# Side-chain substitutions in a nanobody designed against ribonuclease VapC

The target was the bacterial ribonuclease VapC, with the sequence: MALLVDTCGWIEWLTDDTLAESFRPYLENIDRLVVPTAIQFELYKWVCRERDSEQALRVIALTEQGRVIPLSTALALYAAELAIEHKLSFADAIIYATARQADVQLVTSDDHFEGLPWVIYFPKKPRGEGPLAD

The starting nanobody, numbered sequentially along its chain and not by an antibody scheme, was: EVQLVESGGGLVQPGGSLRLSCAASGFLFGFFDMSWVRQAPGKGLEWVSYISYDGGTTNYADSVKGRFTISRDNSKNTLYLQMNSLRAEDTASYYCARKKWLSDRLDVWGQGTLVTVSS

Predicted structure:
Amino acid sequence: MALLVDTCGWIEWLTDDTLAESFRPYLENIDRLVVPTAIQFELYKWVCRERDSEQALRVIALTEQGRVIPLSTALALYAAELAIEHKLSFADAIIYATARQADVQLVTSDDHFEGLPWVIYFPKKPRGEGPLAD
Amino acid sequence: EVQLVESGGGLVQPGGSLRLSCAASGFLFGFFDMSWVRQAPGKGLEWVSYISYDGGTTNYADSVKGRFTISRDNSKNTLYLQMNSLRAEDTASYYCARKKWLSDRLDVWGQGTLVTVSS
């Protein structure tokens, strides 16, 4: 089914970081993803800062394989209601509202979404702790 | 799935040239800085050269400056090392390696290609 991968999940996958393996199944088929333009904004800004605009445009081109959803008036008002209800920041509320309106799950490692309905949450792993603690 | 595969090694006479290639797959090659590292028989690893993700910055070990040139073609996901004026002391297995994101560590390595400089 279609999913929405949060900005943090895209970044984990792009940089092959510690949670890349957790997000990889959801990013294997980008054409199945819902992509809010708010996430395109965050990715473009982040890649421009960390690399350059050429690399940032290549990342945006990857996201264009999915179903890109712009921030409409209706979606903005819905996001505001969810922000009030769940005490979410501006960007988080838009991302969550987009997932809820599209009837898809949000995949994230951002703990601001932990415990919310329709969220697949991967906690960030503490570095170098308890590999034998199970 | 993340792979680096070196090629172009072989036997060459002193003063000769070789061009090594490293084919990258399974990651966004153009996002990562890359290095060449070599290991002479029975010796430790020696860093050879570095290139930034966009090719704009390169660095070389003193032992190879002026003789070796690192380059990359991001449209082909390929890293290169042009080795000129080869010497016996350049005999080694040559590895391409990916620099871990925002780190000085090399986190993905190829299997290496052997360069033998001998009369």
């Amino acid at each position: 089914m279609a999913l929405l991968v949060d900005t943090c999940g895209w970044i984990e996958w792009l940089t092959d970081d510690t949670l890349a393996e957790s997000f990889r199944p959801y990013l294997e088929n980008i054409d199945r993803l819902v992509v809010p333009t708010a996430i395109q904004f965050e990715l473009y800004k982040w890649v421009c800062r960390e690399r350059d605009s050429e690399q940032a445009l290549r990342v945006i081109a990857l996201t264009e394989q999915g179903r890109v959803i712009p921030l409409s008036t209706a979606l903005a008002l819905y996001a505001a209601e969810l922000a009030i209800e769940h005490k979410l920041s501006f960007a988080d509320a838009i991302i969550y509202a987009t997932a809820r309106q599209a009837d898809v799950q949000l995949v994230t490692s951002d703990d601001h979404f932990e415990g919310l309905p329709w969220v697949i949450y991967f906690p960030k792993k503490p570095r170098g702790e308890g590999p034998l603690a199970d | 799935e993340v792979q680096l595969v070196e090629s172009g090694g072989g036997l060459v006479q002193p003063g000769g040239s070789l061009r090594l290639s490293c084919a990258a797959s399974g990651f966004l090659f153009g996002f990562f800085d890359m290095s060449w590292v070599r290991q002479a028989p029975g010796k430790g690893l020696e860093w050879v050269s570095y290139i930034s993700y966009d090719g704009g910055t390169t660095n070389y070990a003193d032992s190879v400056k002026g003789r070796f040139t690192i380059s990359r073609d991001n449209s082909k996901n390929t890293l290169y090392l042009q080795m000129n004026s080869l010497r016996a002391e350049d005999t080694a297995s040559y590895y391409c390696a990916r620099k871990k994101w925002l780190s000085d560590r090399l986190d993905v390595w190829g299997q290496g290609t052997l360069v033998t400089v001998s009369s």

None of these binders was made or assayed, and all structures and effects on binding are computed predictions.

Step 1. The substitution F32M replaced a CDR1 phenylalanine that rested against Thr15, in a helix of the target. The predicted effect was strongly negative, and the starting sequence remained the working design. The variant could not be placed reliably on the target. A flexible methionine may be a poor stand-in for the flat, rigid ring at this position.

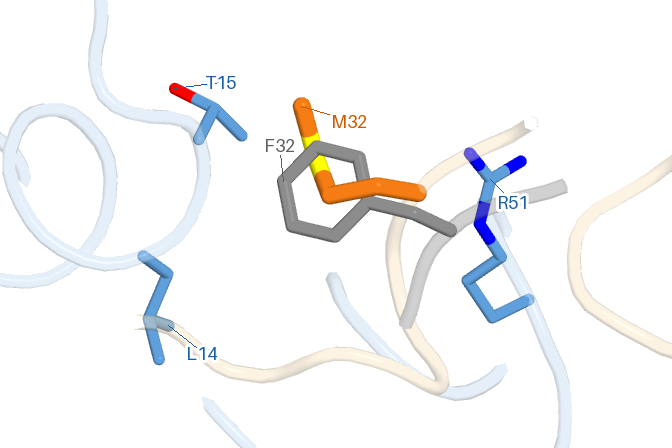
F32M is shown near the target's Leu14, Thr15 and Arg51, with the old side chain in gray, the new one in orange and target residues in blue. The close-ups each come from a single predicted structure, whose polar contacts are dashed; the discussion ignores those that don't recur across predictions.

Step 2. D33M changed the next CDR1 residue, an aspartate that only grazed the target's Arg51. It was predicted to diminish binding sharply and was discarded. No dependable model of the complex emerged. So slight a contact does not explain the loss, although a negative charge near Arg51 may have been useful.

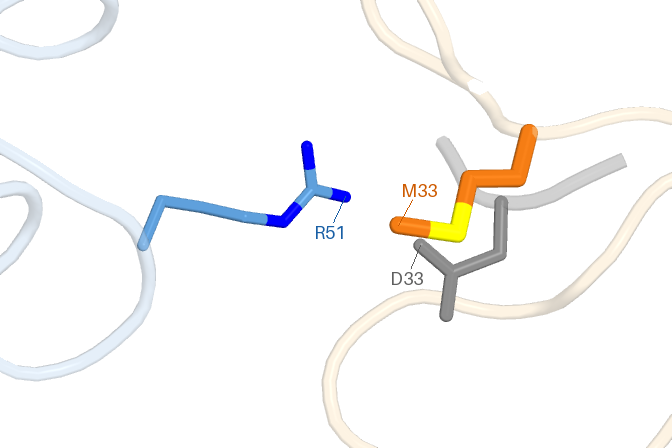
D33M is shown beside the target's Arg51.

Step 3. Y53L+L102V altered CDR2 and CDR3 together. Tyr53 had lain against the target's Arg51, Asp52 and Gln55, hydrogen bonding to the Arg51 backbone and to Asp52, while Leu102 had only brushed Glu50. Predicted binding was weaker, and neither substitution was kept. In a shifted pose, Leu53 reached only Gln55, Val102 met Glu50, and the binder's Asp33 formed a salt bridge with Arg51. Leucine cannot make the side-chain hydrogen bonds of tyrosine, a plausible cost, but the two substitutions were not tested separately.

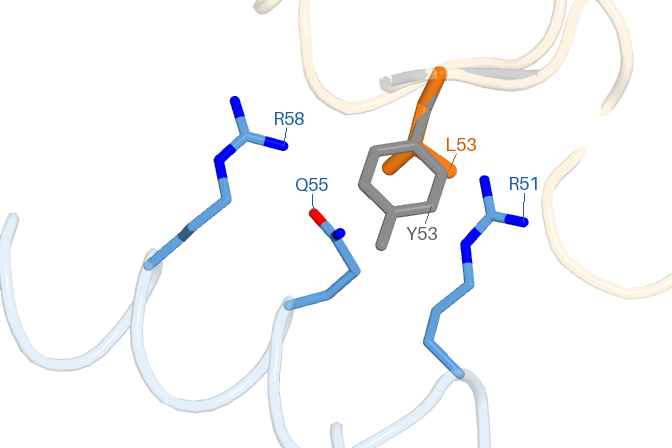
Y53L is shown with the target's Arg51, Gln55 and Arg58.

Step 4. R98F exchanged a CDR3 arginine that lay against Asp16, in a target loop, and formed a salt bridge with it. The modelled interaction became much weaker, so Arg98 stayed. The position of the variant on the target was uncertain. Phenylalanine offers a carboxylate neither a countercharge nor a hydrogen bond, which probably accounts for the loss.

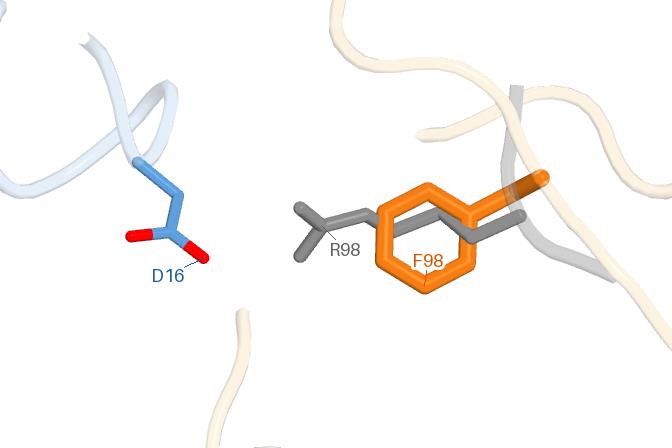
R98F is shown next to the target's Asp16.

Step 5. L102R changed the CDR3 leucine that made only glancing contact with the target's Glu50. This was predicted to strengthen binding, and the variant became the working design. Arg102 formed a salt bridge with Glu50 and touched Pro131, while the binder's Phe31 gained side-chain contact with Arg51. The likely benefit was a long, positively charged side chain beside an acid that leucine could not complement.

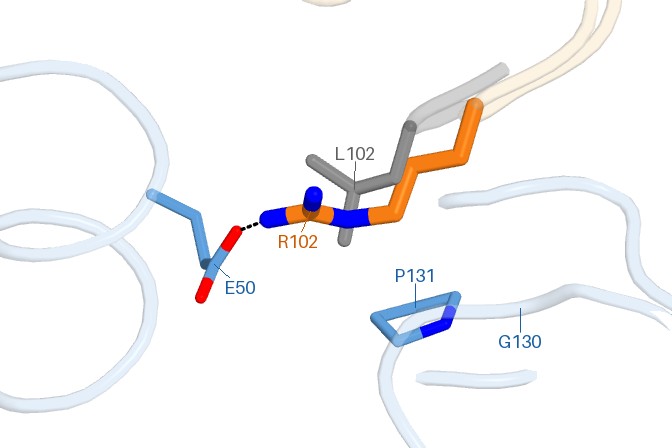
L102R is shown with the target's Glu50, Gly130 and Pro131.

Step 6. W101Y replaced the neighbouring tryptophan, which sat against the target's Thr15, Trp46, Glu50 and Arg51. The predicted effect was positive, and the substitution was carried forward with L102R. Tyr101 still lay against Thr15, Trp46 and Arg51, and it now hydrogen bonded to Glu50. In CDR1, Leu28 gained contact with the target's Arg58, and Phe31 with Thr15. Tyrosine seems to suit this mixed surface by pairing an aromatic face with a polar tip.

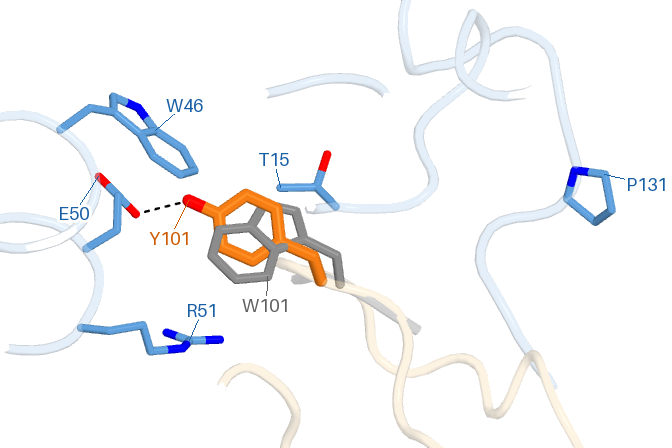
W101Y is shown among the target's Thr15, Trp46, Glu50 and Arg51.

Step 7. F31E put an acid in place of the CDR1 phenylalanine that nestled against the target's Thr15, Trp46 and Arg51 and hydrogen bonded to Arg51 through its backbone. Predicted binding was far weaker, and the variant was dropped. It yielded no trustworthy binding geometry. Although Arg51 offered an opposite charge, the site probably favors a nonpolar ring, and burying a carboxylate there would be costly.

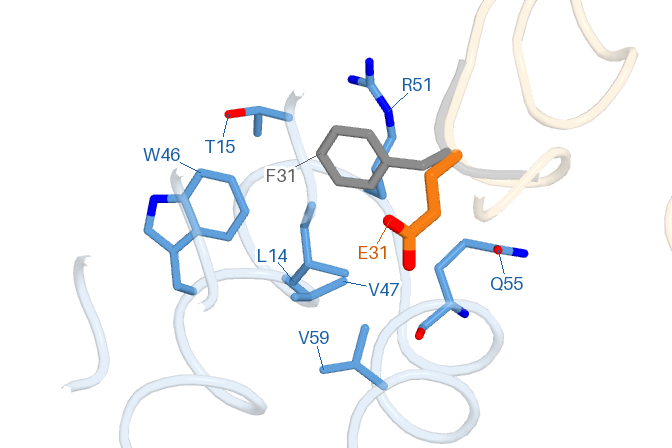
F31E is shown with target residues including Thr15, Trp46, Val47 and Arg51.

Step 8. F32I+L106Y changed Phe32, which contacted the target's Thr15, and Leu106, a CDR3 residue with no persistent target contact. The pair was predicted to weaken binding greatly and was rejected. The pose moved, leaving Ile32 only skimming Leu14 and Tyr106 still without a steady partner. The binder's Phe31 also lost Thr15, and Tyr101 lost Arg51. Together with step 1, this suggested a need for the ring at position 32, though L106Y may have contributed.

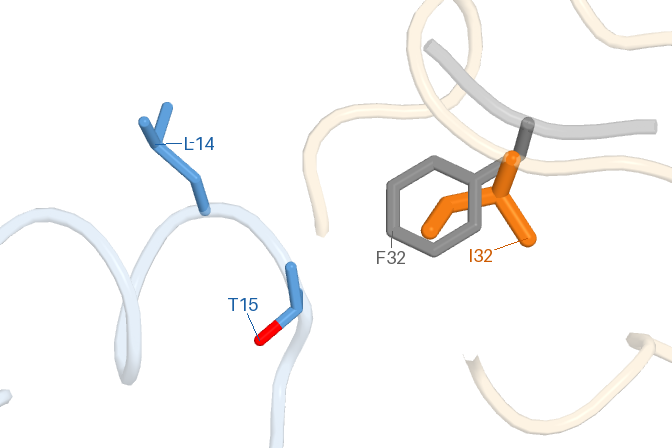
F32I is shown near the target's Leu14 and Thr15.

Step 9. F31Y added a hydroxyl to the ring that lay against the target's Thr15, Trp46 and Arg51. The predicted effect was severely negative, so Phe31 was retained. The complex could no longer be modelled with confidence. As with glutamate, a polar group may have been unwelcome in a snug, largely nonpolar site, and an aromatic ring alone was apparently not enough.

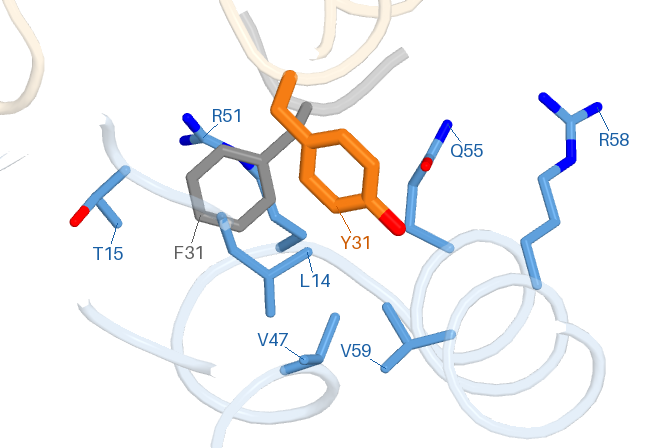
F31Y is shown with target residues including Leu14, Thr15, Val47, Arg51 and Val59.

Step 10. L28P replaced a CDR1 leucine that, in the working design, leaned on the target's Arg58. The modelled interaction got weaker, and the proline was not adopted. Pro28 touched Leu14 instead, while the binder's Tyr53 picked up Gln55 and a hydrogen bond to Asp52. These contacts do not clearly explain the decline, but the short reach and constrained backbone of proline may have suited the loop poorly.

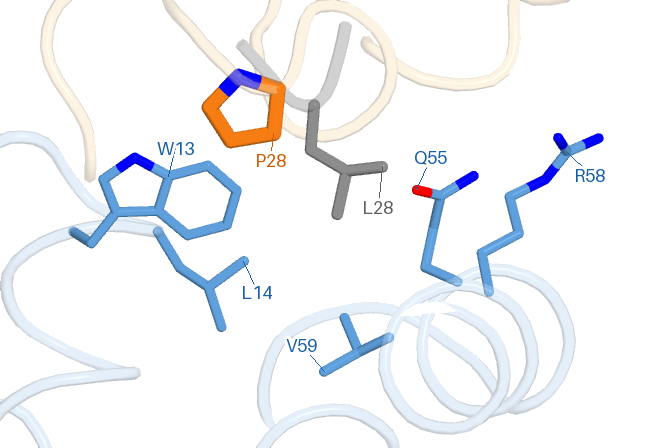
L28P is shown with the target's Trp13, Leu14, Gln55, Arg58 and Val59.

Step 11. Y101T shortened the CDR3 residue that spanned the target's Thr15, Trp46 and Arg51 and hydrogen bonded to Glu50. This was predicted to diminish binding substantially, and Tyr101 stayed. Thr101 kept only Thr15, and the binder shifted, its Lys100 forming a salt bridge with the target's Asp17. Threonine also carries a hydroxyl, but it was presumably too short to reach Glu50 or cover the surface left by the ring.

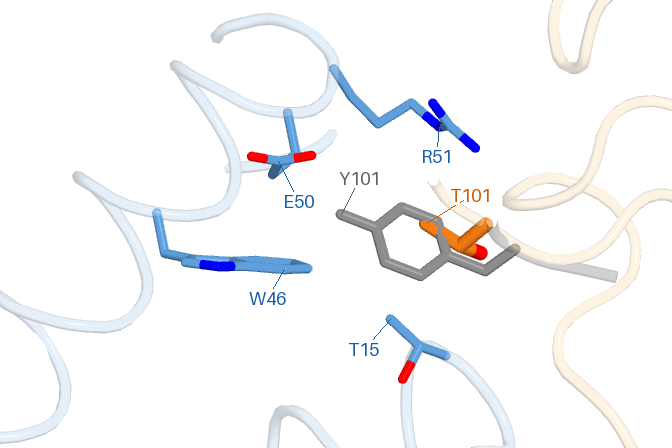
Y101T is shown among the target's Thr15, Trp46, Glu50 and Arg51.

Step 12. F31Y+L106Q altered Phe31, seated against the target's Thr15, Trp46 and Arg51, along with Leu106, which had no steady partner on the target. Predicted binding was much weaker, and both were set aside. No credible placement was obtained. F31Y had behaved this way alone, so it was probably sufficient for the loss, and the glutamine brought no evident rescue.

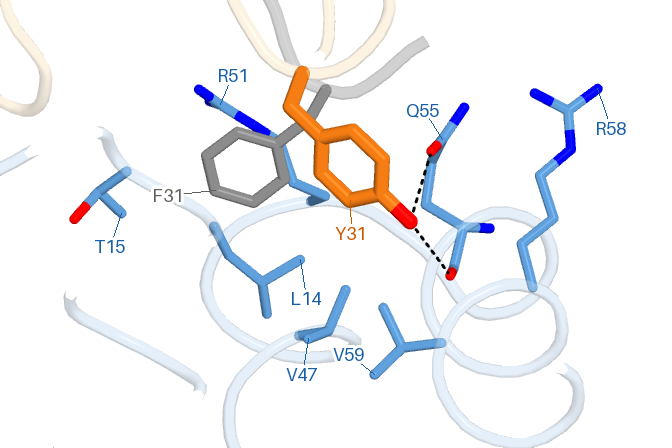
F31Y, from the pair F31Y+L106Q, is shown near the target's Leu14, Thr15, Val47, Arg51 and Val59.

Step 13. G30N+R105F changed Gly30 in CDR1, which scarcely met the target's Gln55, and Arg105 in CDR3, which made no lasting target contact. The predicted effect was negative, and the working design stood. Asn30 hydrogen bonded to Gln55, while Phe105 found no stable partner. The pose shifted, and the binder's Leu28 traded Arg58 for Trp13. The new hydrogen bond was evidently not enough, and the cost could not be assigned to either substitution.

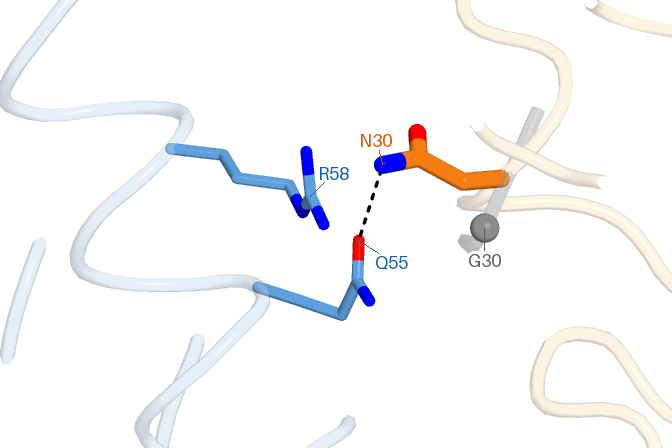
G30N is shown with the target's Gln55 and Arg58.

Step 14. G30L placed a branched, nonpolar side chain on the same glycine at the edge of the target's Gln55. It was predicted to weaken binding and was not retained. Leu30 lay against Gln55 and Arg58, while the binder's Leu28 lost its own contact with Arg58. A bulky hydrophobe may have matched these polar helix residues poorly, or simply crowded out its neighbour.

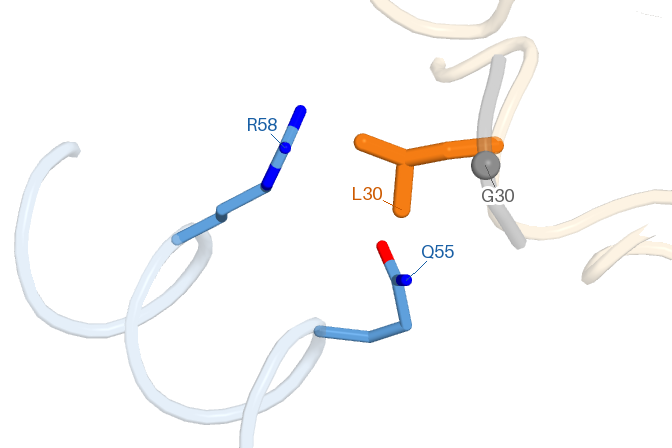
G30L is shown beside the target's Gln55 and Arg58.

Step 15. L28Y+G30S changed both Leu28, which rested on the target's Arg58, and Gly30, which lightly touched Gln55. The combination was predicted to boost binding and became the working design. Tyr28 settled against Trp13, Leu14, Val59 and Leu62, and Ser30 hydrogen bonded to Gln55. The binder's Tyr53 exchanged its hydrogen bond to the Arg51 backbone for one to Asp52. A large ring plausibly suited that hydrophobic helical patch, and serine supplied a polar contact with little bulk, but neither was tested alone.

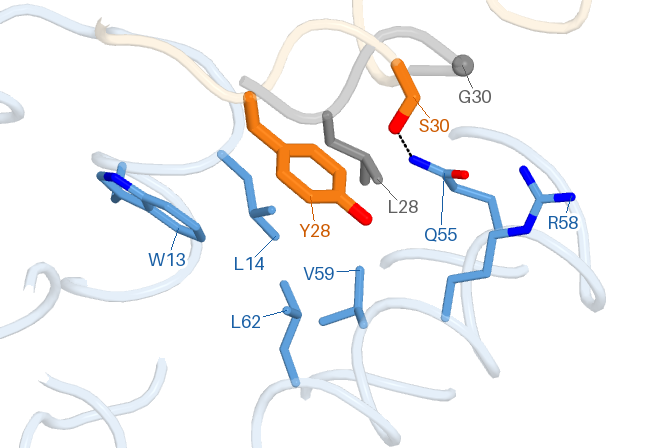
L28Y+G30S is shown with the target's Trp13, Leu14, Gln55, Arg58, Val59 and Leu62.

Step 16. Y101I put an aliphatic residue in place of the tyrosine that contacted the target's Thr15, Trp46 and Arg51 and hydrogen bonded to Glu50. The modelled interaction weakened, so the tyrosine remained. Like threonine, Ile101 reached only Thr15, and the binder's Ser30 lost its bond to Gln55. Hydrophobicity alone apparently could not replace the breadth of an aromatic ring and the bond to Glu50.

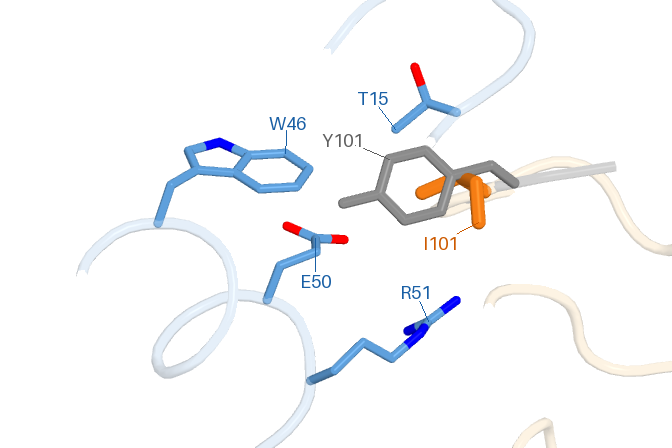
Y101I is shown among the target's Thr15, Trp46, Glu50 and Arg51.

Step 17. Y53R replaced the CDR2 tyrosine that lay against the target's Arg51 and Asp52 and hydrogen bonded to the latter. Predicted binding was far weaker, and the substitution was abandoned. Arg53 bonded to the backbone of Glu50 but did not pair with Asp52, and it pressed against the positively charged Arg51. The binder's Phe31 lost both Thr15 and its backbone bond to Arg51. Charge repulsion and the missing ring probably both contributed.

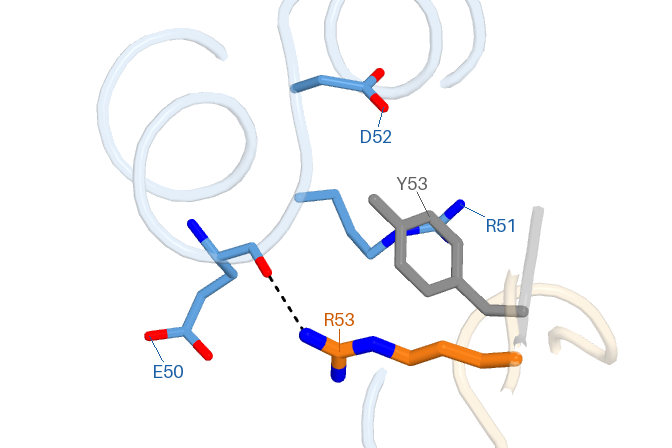
Y53R is shown with the target's Glu50, Arg51 and Asp52.

Step 18. R105Q removed the charge from a CDR3 residue that had no consistent contact with the target. Predicted binding was essentially unchanged, and the working design kept Arg105. Gln105 likewise formed no steady contact, which suggested that this position added little directly to the interface.

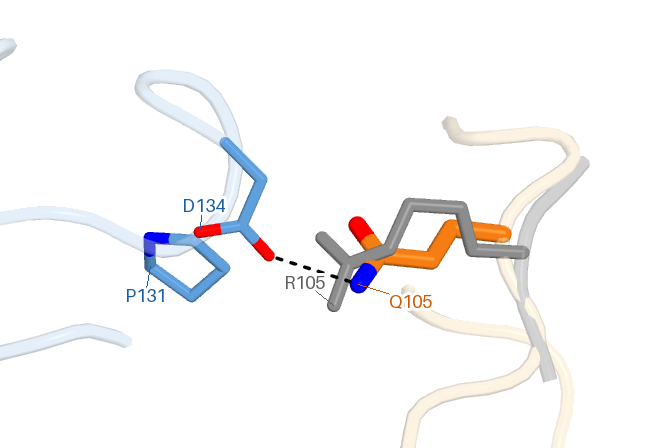
R105Q is shown with the target's Pro131 and Asp134.

The best design overall was that of step 15, carrying L28Y+G30S+W101Y+L102R. Its interface was modelled with confidence, and its predicted binding was much stronger than at the start. Its sequence was: EVQLVESGGGLVQPGGSLRLSCAASGFYFSFFDMSWVRQAPGKGLEWVSYISYDGGTTNYADSVKGRFTISRDNSKNTLYLQMNSLRAEDTASYYCARKKYRSDRLDVWGQGTLVTVSS

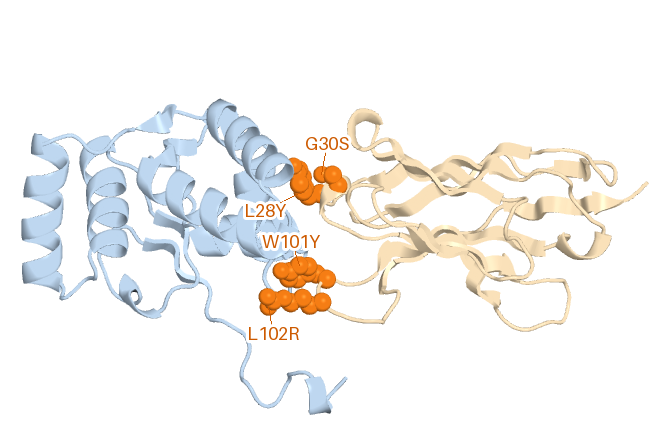
The whole final complex is shown with the target in pale blue, the binder in pale orange and the side chains that differ from the start as orange spheres.

Against this target, the predictions favored an aromatic core flanked by matched charges. On the binder, they favored phenylalanine at position 31 and tyrosine at 101, both against the target's Thr15, Trp46 and Arg51, with the tyrosine also bonding to Glu50. Phe32 was preferred against Thr15, and Tyr53 against Arg51 and Asp52. Arginines at 98 and 102 complemented the target's Asp16 and Glu50. Tyr28 on the hydrophobic patch around Trp13 and Leu62 and a small, polar Ser30 beside Gln55 were favored as a pair.

The predictions disfavored polar groups at binder position 31, loss of the ring at 32, 53 or 101, and a positive charge at 53 beside the target's Arg51. They also argued against proline at 28, leucine at 30, and nonpolar replacements for Asp33 or Arg98.